# Nanobody design against a Flavobacterium NlpE-like protein

The target was an NlpE-like protein from Flavobacterium, possibly a single domain of it. Its modelled binding site combined a patch of strands with neighbouring loops bearing hydrophobic, polar and charged residues.

Target sequence: MKIFYFFTFFFFTIVGFSQEYVGQYSKKKIAKNGELFEFSLTLNNDNSYTIEIHRNLNQCNSVDEFFRGKGKWQKENKKIRFFPDLSNEKNEIDLSGATARFDSKNKKVLVFFNLISSWDLSVGMQKID

Starting nanobody (VHH): QVQLVESGGGLVQAGGSLRLSCAASGYTYSFSLMGWFRQAPGKEREGVAAMYFDYDIALYADSVKGRFTISRDKGKNTVYLQMDSLKPEDTATYYCAARKGNVSLSKKLHWGQGTQVTVSS

Predicted structure:
């Protein structure tokens, strides 16, 4: 399976625009109060996505918090749009109405728009690979 | 103002099929999302399938992928759930749920009354 993904990715990188978004993205941020945030987004070639935010309170023996979301994404011109699964879970990341695109000056950074969450993803996430 | 009415539940043998429907009362095209949750006794309510009307995008829980199909009538606020290859673990009360608009500060879902699906072995 992993070898198949690599082979498929190399085979299609020459031709498809939607393939440019497929991959993994990450961001680490230290908040003013010393809290550490780790953001992880995976965009799959079957148009599924997963997103996770790991919040570390950066306090002695503090409990780590994990926030998760999943759903589908779809290319819309120069951007992508997110379609979260229906969920009733606590600690869910809701990307309803959100869009993202590569930064005009750095095609390795994915910048988010129309977030209804309090999470600061607007500064973008770095593509890993 | 949204009233959701489910129908199509019942008793069926394992391997059988059922088709659920959910109609929204009142004329409106402002729904962005309609779908189905289910809840078995002693379990948490879980999402089963959903459809984004403006985009015709369907989403499914992993446990039902390949067996269930969500669809809608064009021009109506009606969603269907075709359930094939039913298993005893699909036994639950199935609830229709809907959310208006793409831009909402609230995750408020409108719920139907539920319809029982029982799958016997």

Nothing was measured: all structures and effects on binding were predicted by a model. Residues are numbered sequentially along each chain, not by an antibody scheme.

Initially, the binder's CDR2 lay against target Lys72 and Phe83, binder Leu33, Phe37 and Ala50 surrounded target Leu86, and CDR3 formed salt bridges with target Glu92 and Asp94. Each step mutated the working design, meaning the best one so far.

## CDR2 on the strands and CDR3 on the loops

Step 1 changed Leu59 to Phe, and predicted binding improved over the starting design. This CDR2 position kept its contacts with target Gly71, Lys72 and Asp85 and added Pro84, so the broader ring probably covered the surface better. Elsewhere, binder Phe37 and Leu109 reached target Asn88, while binder Tyr55 let go of target Arg81. Phe59 was carried forward.

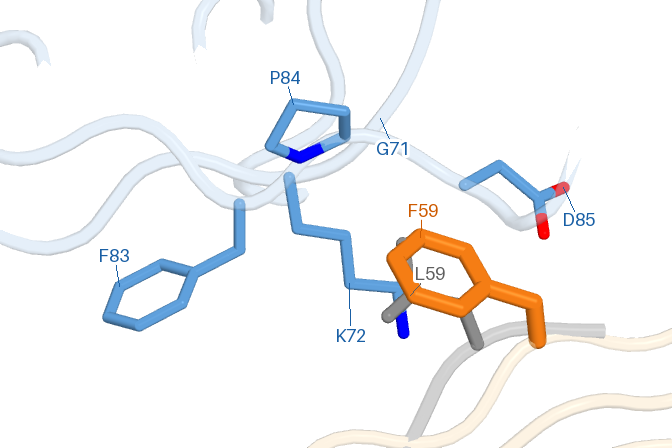
Leu59 to Phe, with the old side chain gray, the new one orange, and target Gly71, Lys72, Phe83, Pro84 and Asp85 blue. The close-ups each come from a single predicted structure, whose polar contacts are dashed; the text counts only contacts that most of the models share.

In step 2, the Leu105 to Ile variant was predicted to engage the target about as strongly as the working design. In CDR3, leucine had touched target Ile116, and isoleucine also reached Phe67 and Trp119. Binder Ile57 lost target Lys72, which may have offset the added hydrophobic contact. Leu105 stayed.

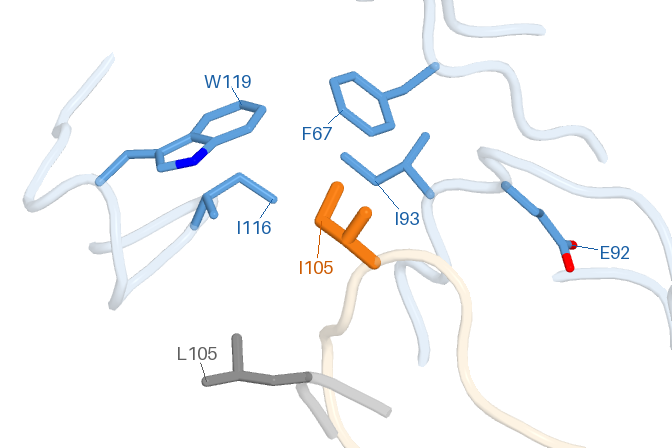
Leu105 to Ile near target Phe67, Ile116 and Trp119, with the old binder laid onto the new pose.

Step 3 combined Tyr55 to Arg, Ala97 to Pro and Val103 to Ile, and predicted affinity fell as a result. In CDR2, arginine retained tyrosine's contact with target Phe83 and formed a salt bridge with Glu76, but approached the likewise positive target Arg81. In CDR3, position 97 still only grazed target Leu86, and Ile103 gave up valine's contacts with target Ser96 and Ile116. Repulsion or lost packing could each have contributed. None of the mutations was kept.

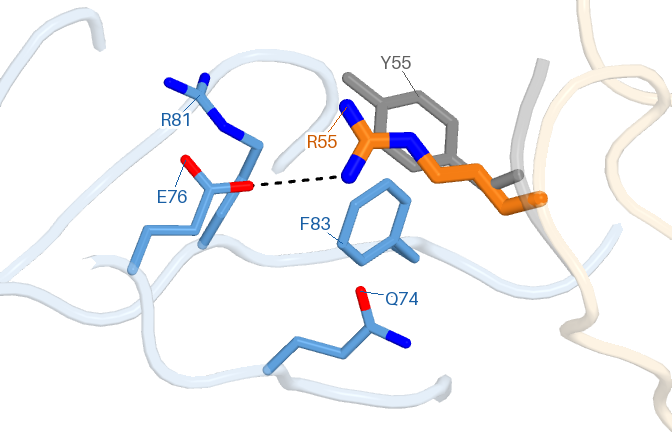
Tyr55 to Arg beside target Gln74, Glu76, Arg81 and Phe83.

## Around target Phe83 and Leu86

For step 4, Gly35 to Arg, Tyr55 to Phe and Ile57 to Leu, computed binding was far lower. Gly35 in CDR1 had sat just within reach of target Leu86. Both CDR2 residues had touched target Phe83, with binder Ile57 also covering target Lys72 and Gln74. The variant could not be placed reliably, leaving no new contacts to explain the drop, and it was discarded.

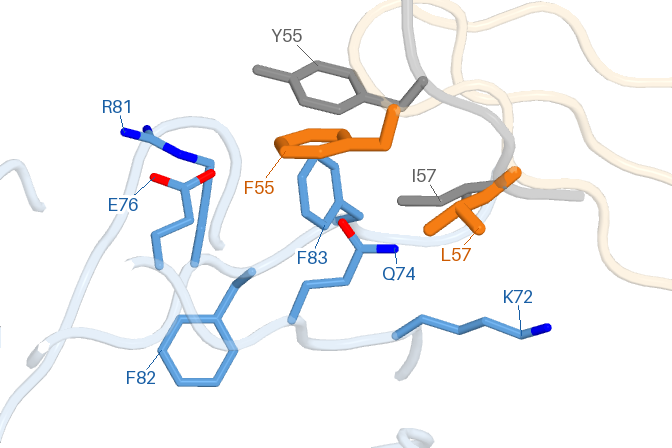
Ile57 to Leu and Tyr55 to Phe, laid onto the earlier pose near target Lys72, Gln74, Arg81 and Phe83.

After step 5, Leu109 to Ile, the modelled interface was plausibly about as stable as before. This CDR3 residue kept its contact with target Asn88 and added Leu86. Exchanging similar aliphatic side chains apparently mattered little, and Leu109 remained.

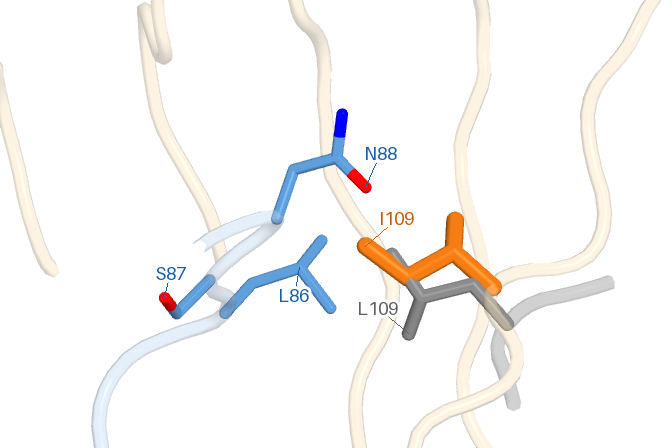
Leu109 to Ile beside target Leu86, Ser87 and Asn88.

In step 6, the Gly35 to Ala mutation severely compromised predicted affinity. Glycine had only brushed target Leu86, yet adding a methyl group left the binder without a dependable pose. The absence of a side chain probably made room for that leucine, although an effect on the nanobody's own packing was also possible. This suggested that Arg35 could have been enough to cause the drop in step 4. Glycine was retained.

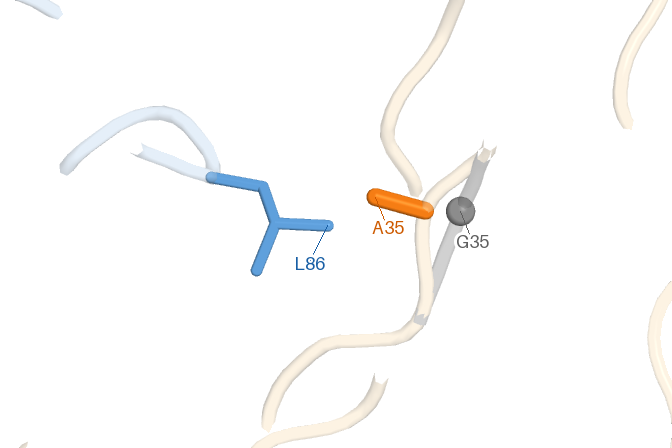
Gly35 to Ala, laid onto the earlier pose beside target Leu86.

## CDR3 along the loop at target Asp94

Step 7 introduced Ile57 to Val, Asn102 to Ser and Ser106 to Gly, and predicted binding improved over the working design. The smaller Val57 kept target Phe83 but released Lys72 and Gln74. Neither CDR3 position had made a lasting contact before. Now Ser102 lightly touched target Asp94 and Ser96, and Gly106 formed a backbone-to-backbone hydrogen bond with target Glu92.

Binder Tyr55 also regained target Arg81, binder Arg99 bonded to the backbone of target Pro84, and binder Val103 reached target Leu95. Glycine's flexibility may have let the loops fit more closely, but no mutation was tested alone. All three were carried forward.

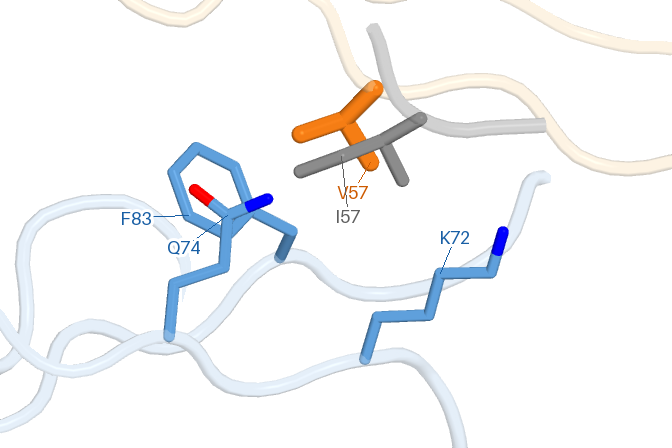
Ile57 to Val beside target Lys72, Gln74 and Phe83.

The Gly101 to Pro variant of step 8 was expected to bind about as strongly as the working design. Glycine's faint contacts with target Asp94 and Ser96 disappeared. Binder Phe31 gained target Arg81 and binder Ser102 gained target Ile116, while binder Val103 lost target Leu95, Leu115 and its backbone bond to Ser96. The stiffer CDR3 seemed to trade some contacts for others, and Gly101 stayed.

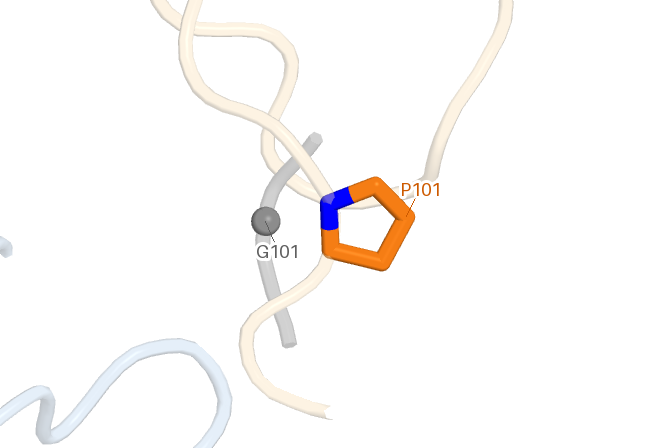
Gly101 to Pro, with the old binder laid onto the new pose and no target residue near enough to draw.

Step 9 made Ser104 to Gly, Leu105 to Ile and Lys107 to Phe, at a cost in predicted affinity. Position 104 kept its backbone bond to target Asp94, and binder Ser102 gained one. Ile105 still met target Phe67 and Trp119 but exchanged Ile93 for Asn91. Phe107 gave up lysine's salt bridge to target Asp94 and found no stable partner. That uncompensated loss, or the shifted packing at 105, may have been responsible. The working design was unchanged.

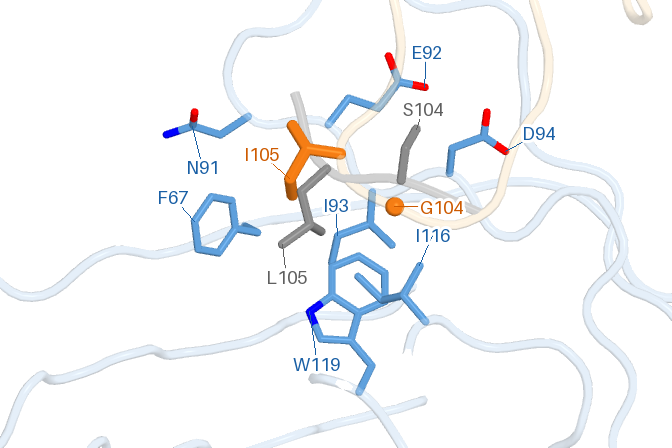
Leu105 to Ile and Ser104 to Gly near target Phe67, Asn91, Ile93, Asp94 and Trp119.

## The face over target Phe83 to Asn88

For step 10, Tyr55 to Leu, Arg99 to Lys and Leu109 to Arg, predicted binding was much lower. Binder Tyr55 had rested on target Arg81 and Phe83, and binder Leu109 on target Ser87 and Asn88. Arg99 in CDR3 had bonded to the backbone of target Pro84 and Asp85, touched Leu86 and paired with Asp94. Lysine keeps the charge but lacks arginine's spread of hydrogen-bond donors, which may have mattered. No trustworthy pose emerged to separate the causes, and the set was dropped.

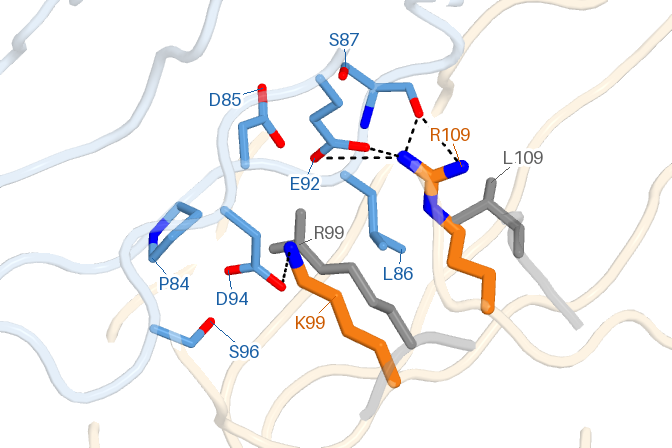
Arg99 to Lys and Leu109 to Arg near target Pro84, Asp85, Leu86, Ser87 and Asp94.

After step 11, Gly35 to Trp, Phe59 to Glu and Arg99 to Asn, the interface was predicted to be far less stable. The binder's placement became uncertain. Given step 6, tryptophan beside target Leu86 was a likely cause. Glu59 also put a negative charge where the ring had met target Asp85, and Asn99 was probably too short to reproduce arginine's bonds. Nothing was retained.

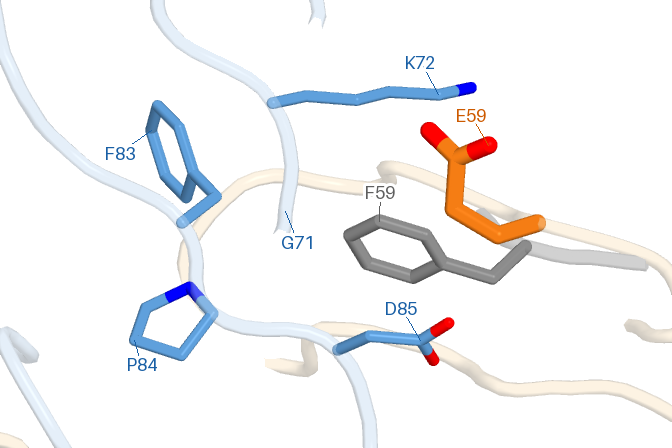
Phe59 to Glu, laid onto the earlier pose near target Gly71, Lys72, Phe83, Pro84 and Asp85.

In step 12, Leu33 to Phe, Val57 to Lys and Ser104 to Tyr together sharply reduced computed affinity. The original residues had contacted target Leu86, Phe83 and the Asp94 backbone, respectively. The larger rings might have crowded the interface, and lysine might have been repelled by target Lys72, but without a reliable pose these remained guesses. The variant was set aside.

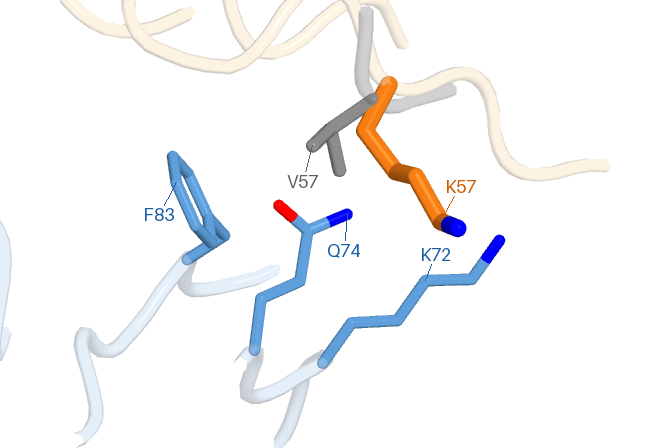
Val57 to Lys, laid onto the earlier pose beside target Lys72, Gln74 and Phe83.

## CDR3 side chains and the edge of CDR2

Step 13 combined Ser104 to Gly, Lys107 to Phe and Leu109 to Tyr, and modelled binding improved over the working design. Gly104 preserved the backbone bond to target Asp94. Phe107 replaced lysine's salt bridge with packing against target Pro84, Ser87, Glu92 and Asp94. Tyr109 kept leucine's contacts with target Ser87 and Asn88 and added a hydrogen bond to the Ser87 backbone.

Binder Ser102 and Gly106 gained backbone bonds to target Asp94 and Lys90, respectively, and binder Val103 reached target Ala98. Binder Arg99 lost its salt bridge, and binder Phe37 lost target Ser87. Step 9 had shared Gly104 and Phe107, so their value apparently depended on having Tyr109, keeping Leu105, or both. All three mutations were carried forward.

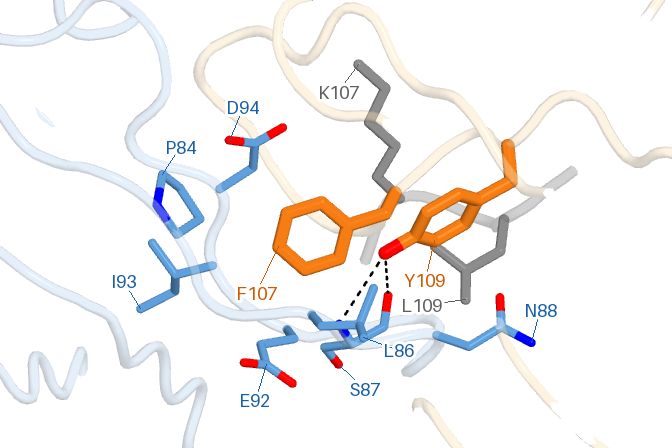
Lys107 to Phe and Leu109 to Tyr near target Pro84, Ser87, Asn88, Glu92 and Asp94.

In step 14, the Leu105 to Arg variant was predicted to engage the target far less strongly than the working design. Arginine still touched target Phe67 and Trp119, but lost Ile93 and came close to the target's own Arg55. Binder Val103 lost target Leu95 and its backbone bond to Ser96, and binder Phe37 left target Leu86. A positive charge in a hydrophobic patch, near another positive charge, probably unsettled CDR3. Leu105 stayed.

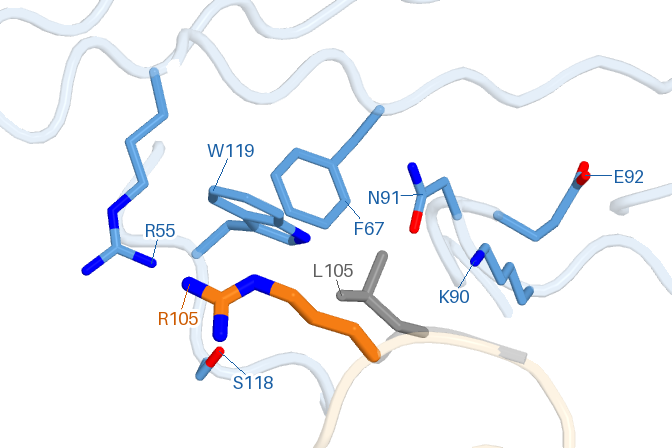
Leu105 to Arg near target Arg55, Phe67 and Trp119.

Step 15 made Ser102 to Phe, Gly104 to Asn and Tyr109 to Leu, and much predicted affinity was lost. Positions 102 and 104 both gave up backbone bonds to target Asp94. Phe102 instead lay against target Ser96 and Ile116, while Asn104 merely skimmed target Ile116 and Ser118. Leu109 touched target Leu86 and Asn88 without bonding to Ser87. Binder Val103 lost target Leu95, Ala98 and the Ser96 bond, suggesting that CDR3 had slipped out of alignment. These mutations were not kept.

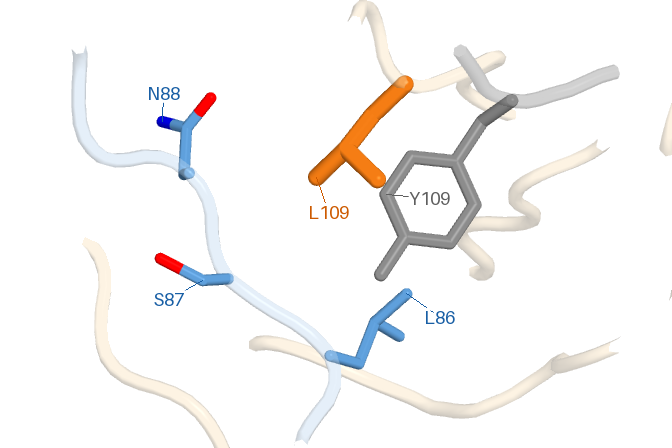
Tyr109 to Leu beside target Leu86, Ser87 and Asn88.

For step 16, Tyr55 to Arg, Ser102 to Asp and Tyr109 to Trp, expected binding was far lower. The new arginine again paired with target Glu76, but replaced tyrosine's hydrogen bond to target Arg81 with a close approach of like charges. Asp102 kept the backbone bond to target Asp94 while bringing an acid near it. Trp109 kept the bond to target Ser87 and reached Leu86, which gained binder Phe59 but lost binder Phe37. Repulsion or repacking may have contributed, and the variant was rejected.

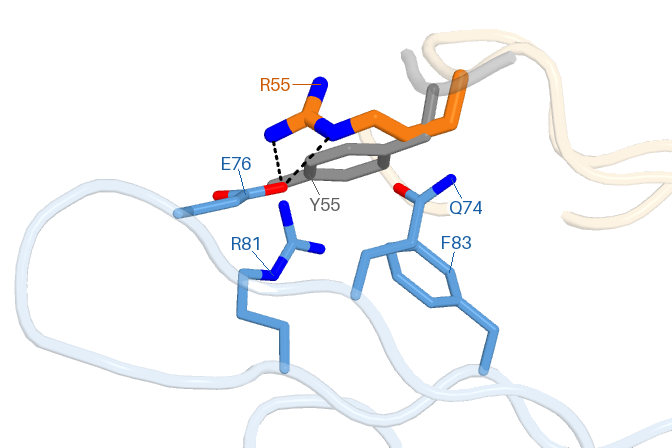
Tyr55 to Arg among target Gln74, Glu76, Arg81 and Phe83.

## The whole interface

The best design came from step 13 and was predicted to bind far better than the start. Its new residues were Val57, Phe59, Ser102, Gly104, Gly106, Phe107 and Tyr109.

Final sequence: QVQLVESGGGLVQAGGSLRLSCAASGYTYSFSLMGWFRQAPGKEREGVAAMYFDYDVAFYADSVKGRFTISRDKGKNTVYLQMDSLKPEDTATYYCAARKGSVGLGFKYHWGQGTQVTVSS

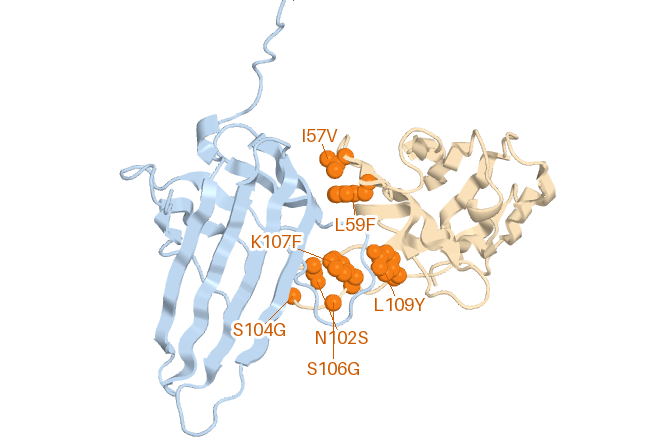
The final complex, with the target pale blue, the binder pale orange and side chains that differ from the start as orange spheres.

The predictions favored aromatic CDR2 residues at 52, 55 and 59 around target Phe83, with Phe59 the only gain traced to a single mutation. They also favored room for target Leu86, with binder Gly35 beside Phe37 and Ala50.

In CDR3, they favored Arg99 bonding to the target backbone, small residues at 102, 104 and 106 pairing with the target loop from Lys90 to Asp94, and aliphatic residues at 103 and 105 against the patch around target Trp119. Binder Phe107 and Tyr109 were favored in combination, even as salt bridges were lost.

The clearest things to avoid were a side chain at binder position 35 and arginine at 105. Evidence from combined mutations also argued against placing arginine near target Arg81, replacing binder Arg99, or adding bulk at binder positions 102 and 104.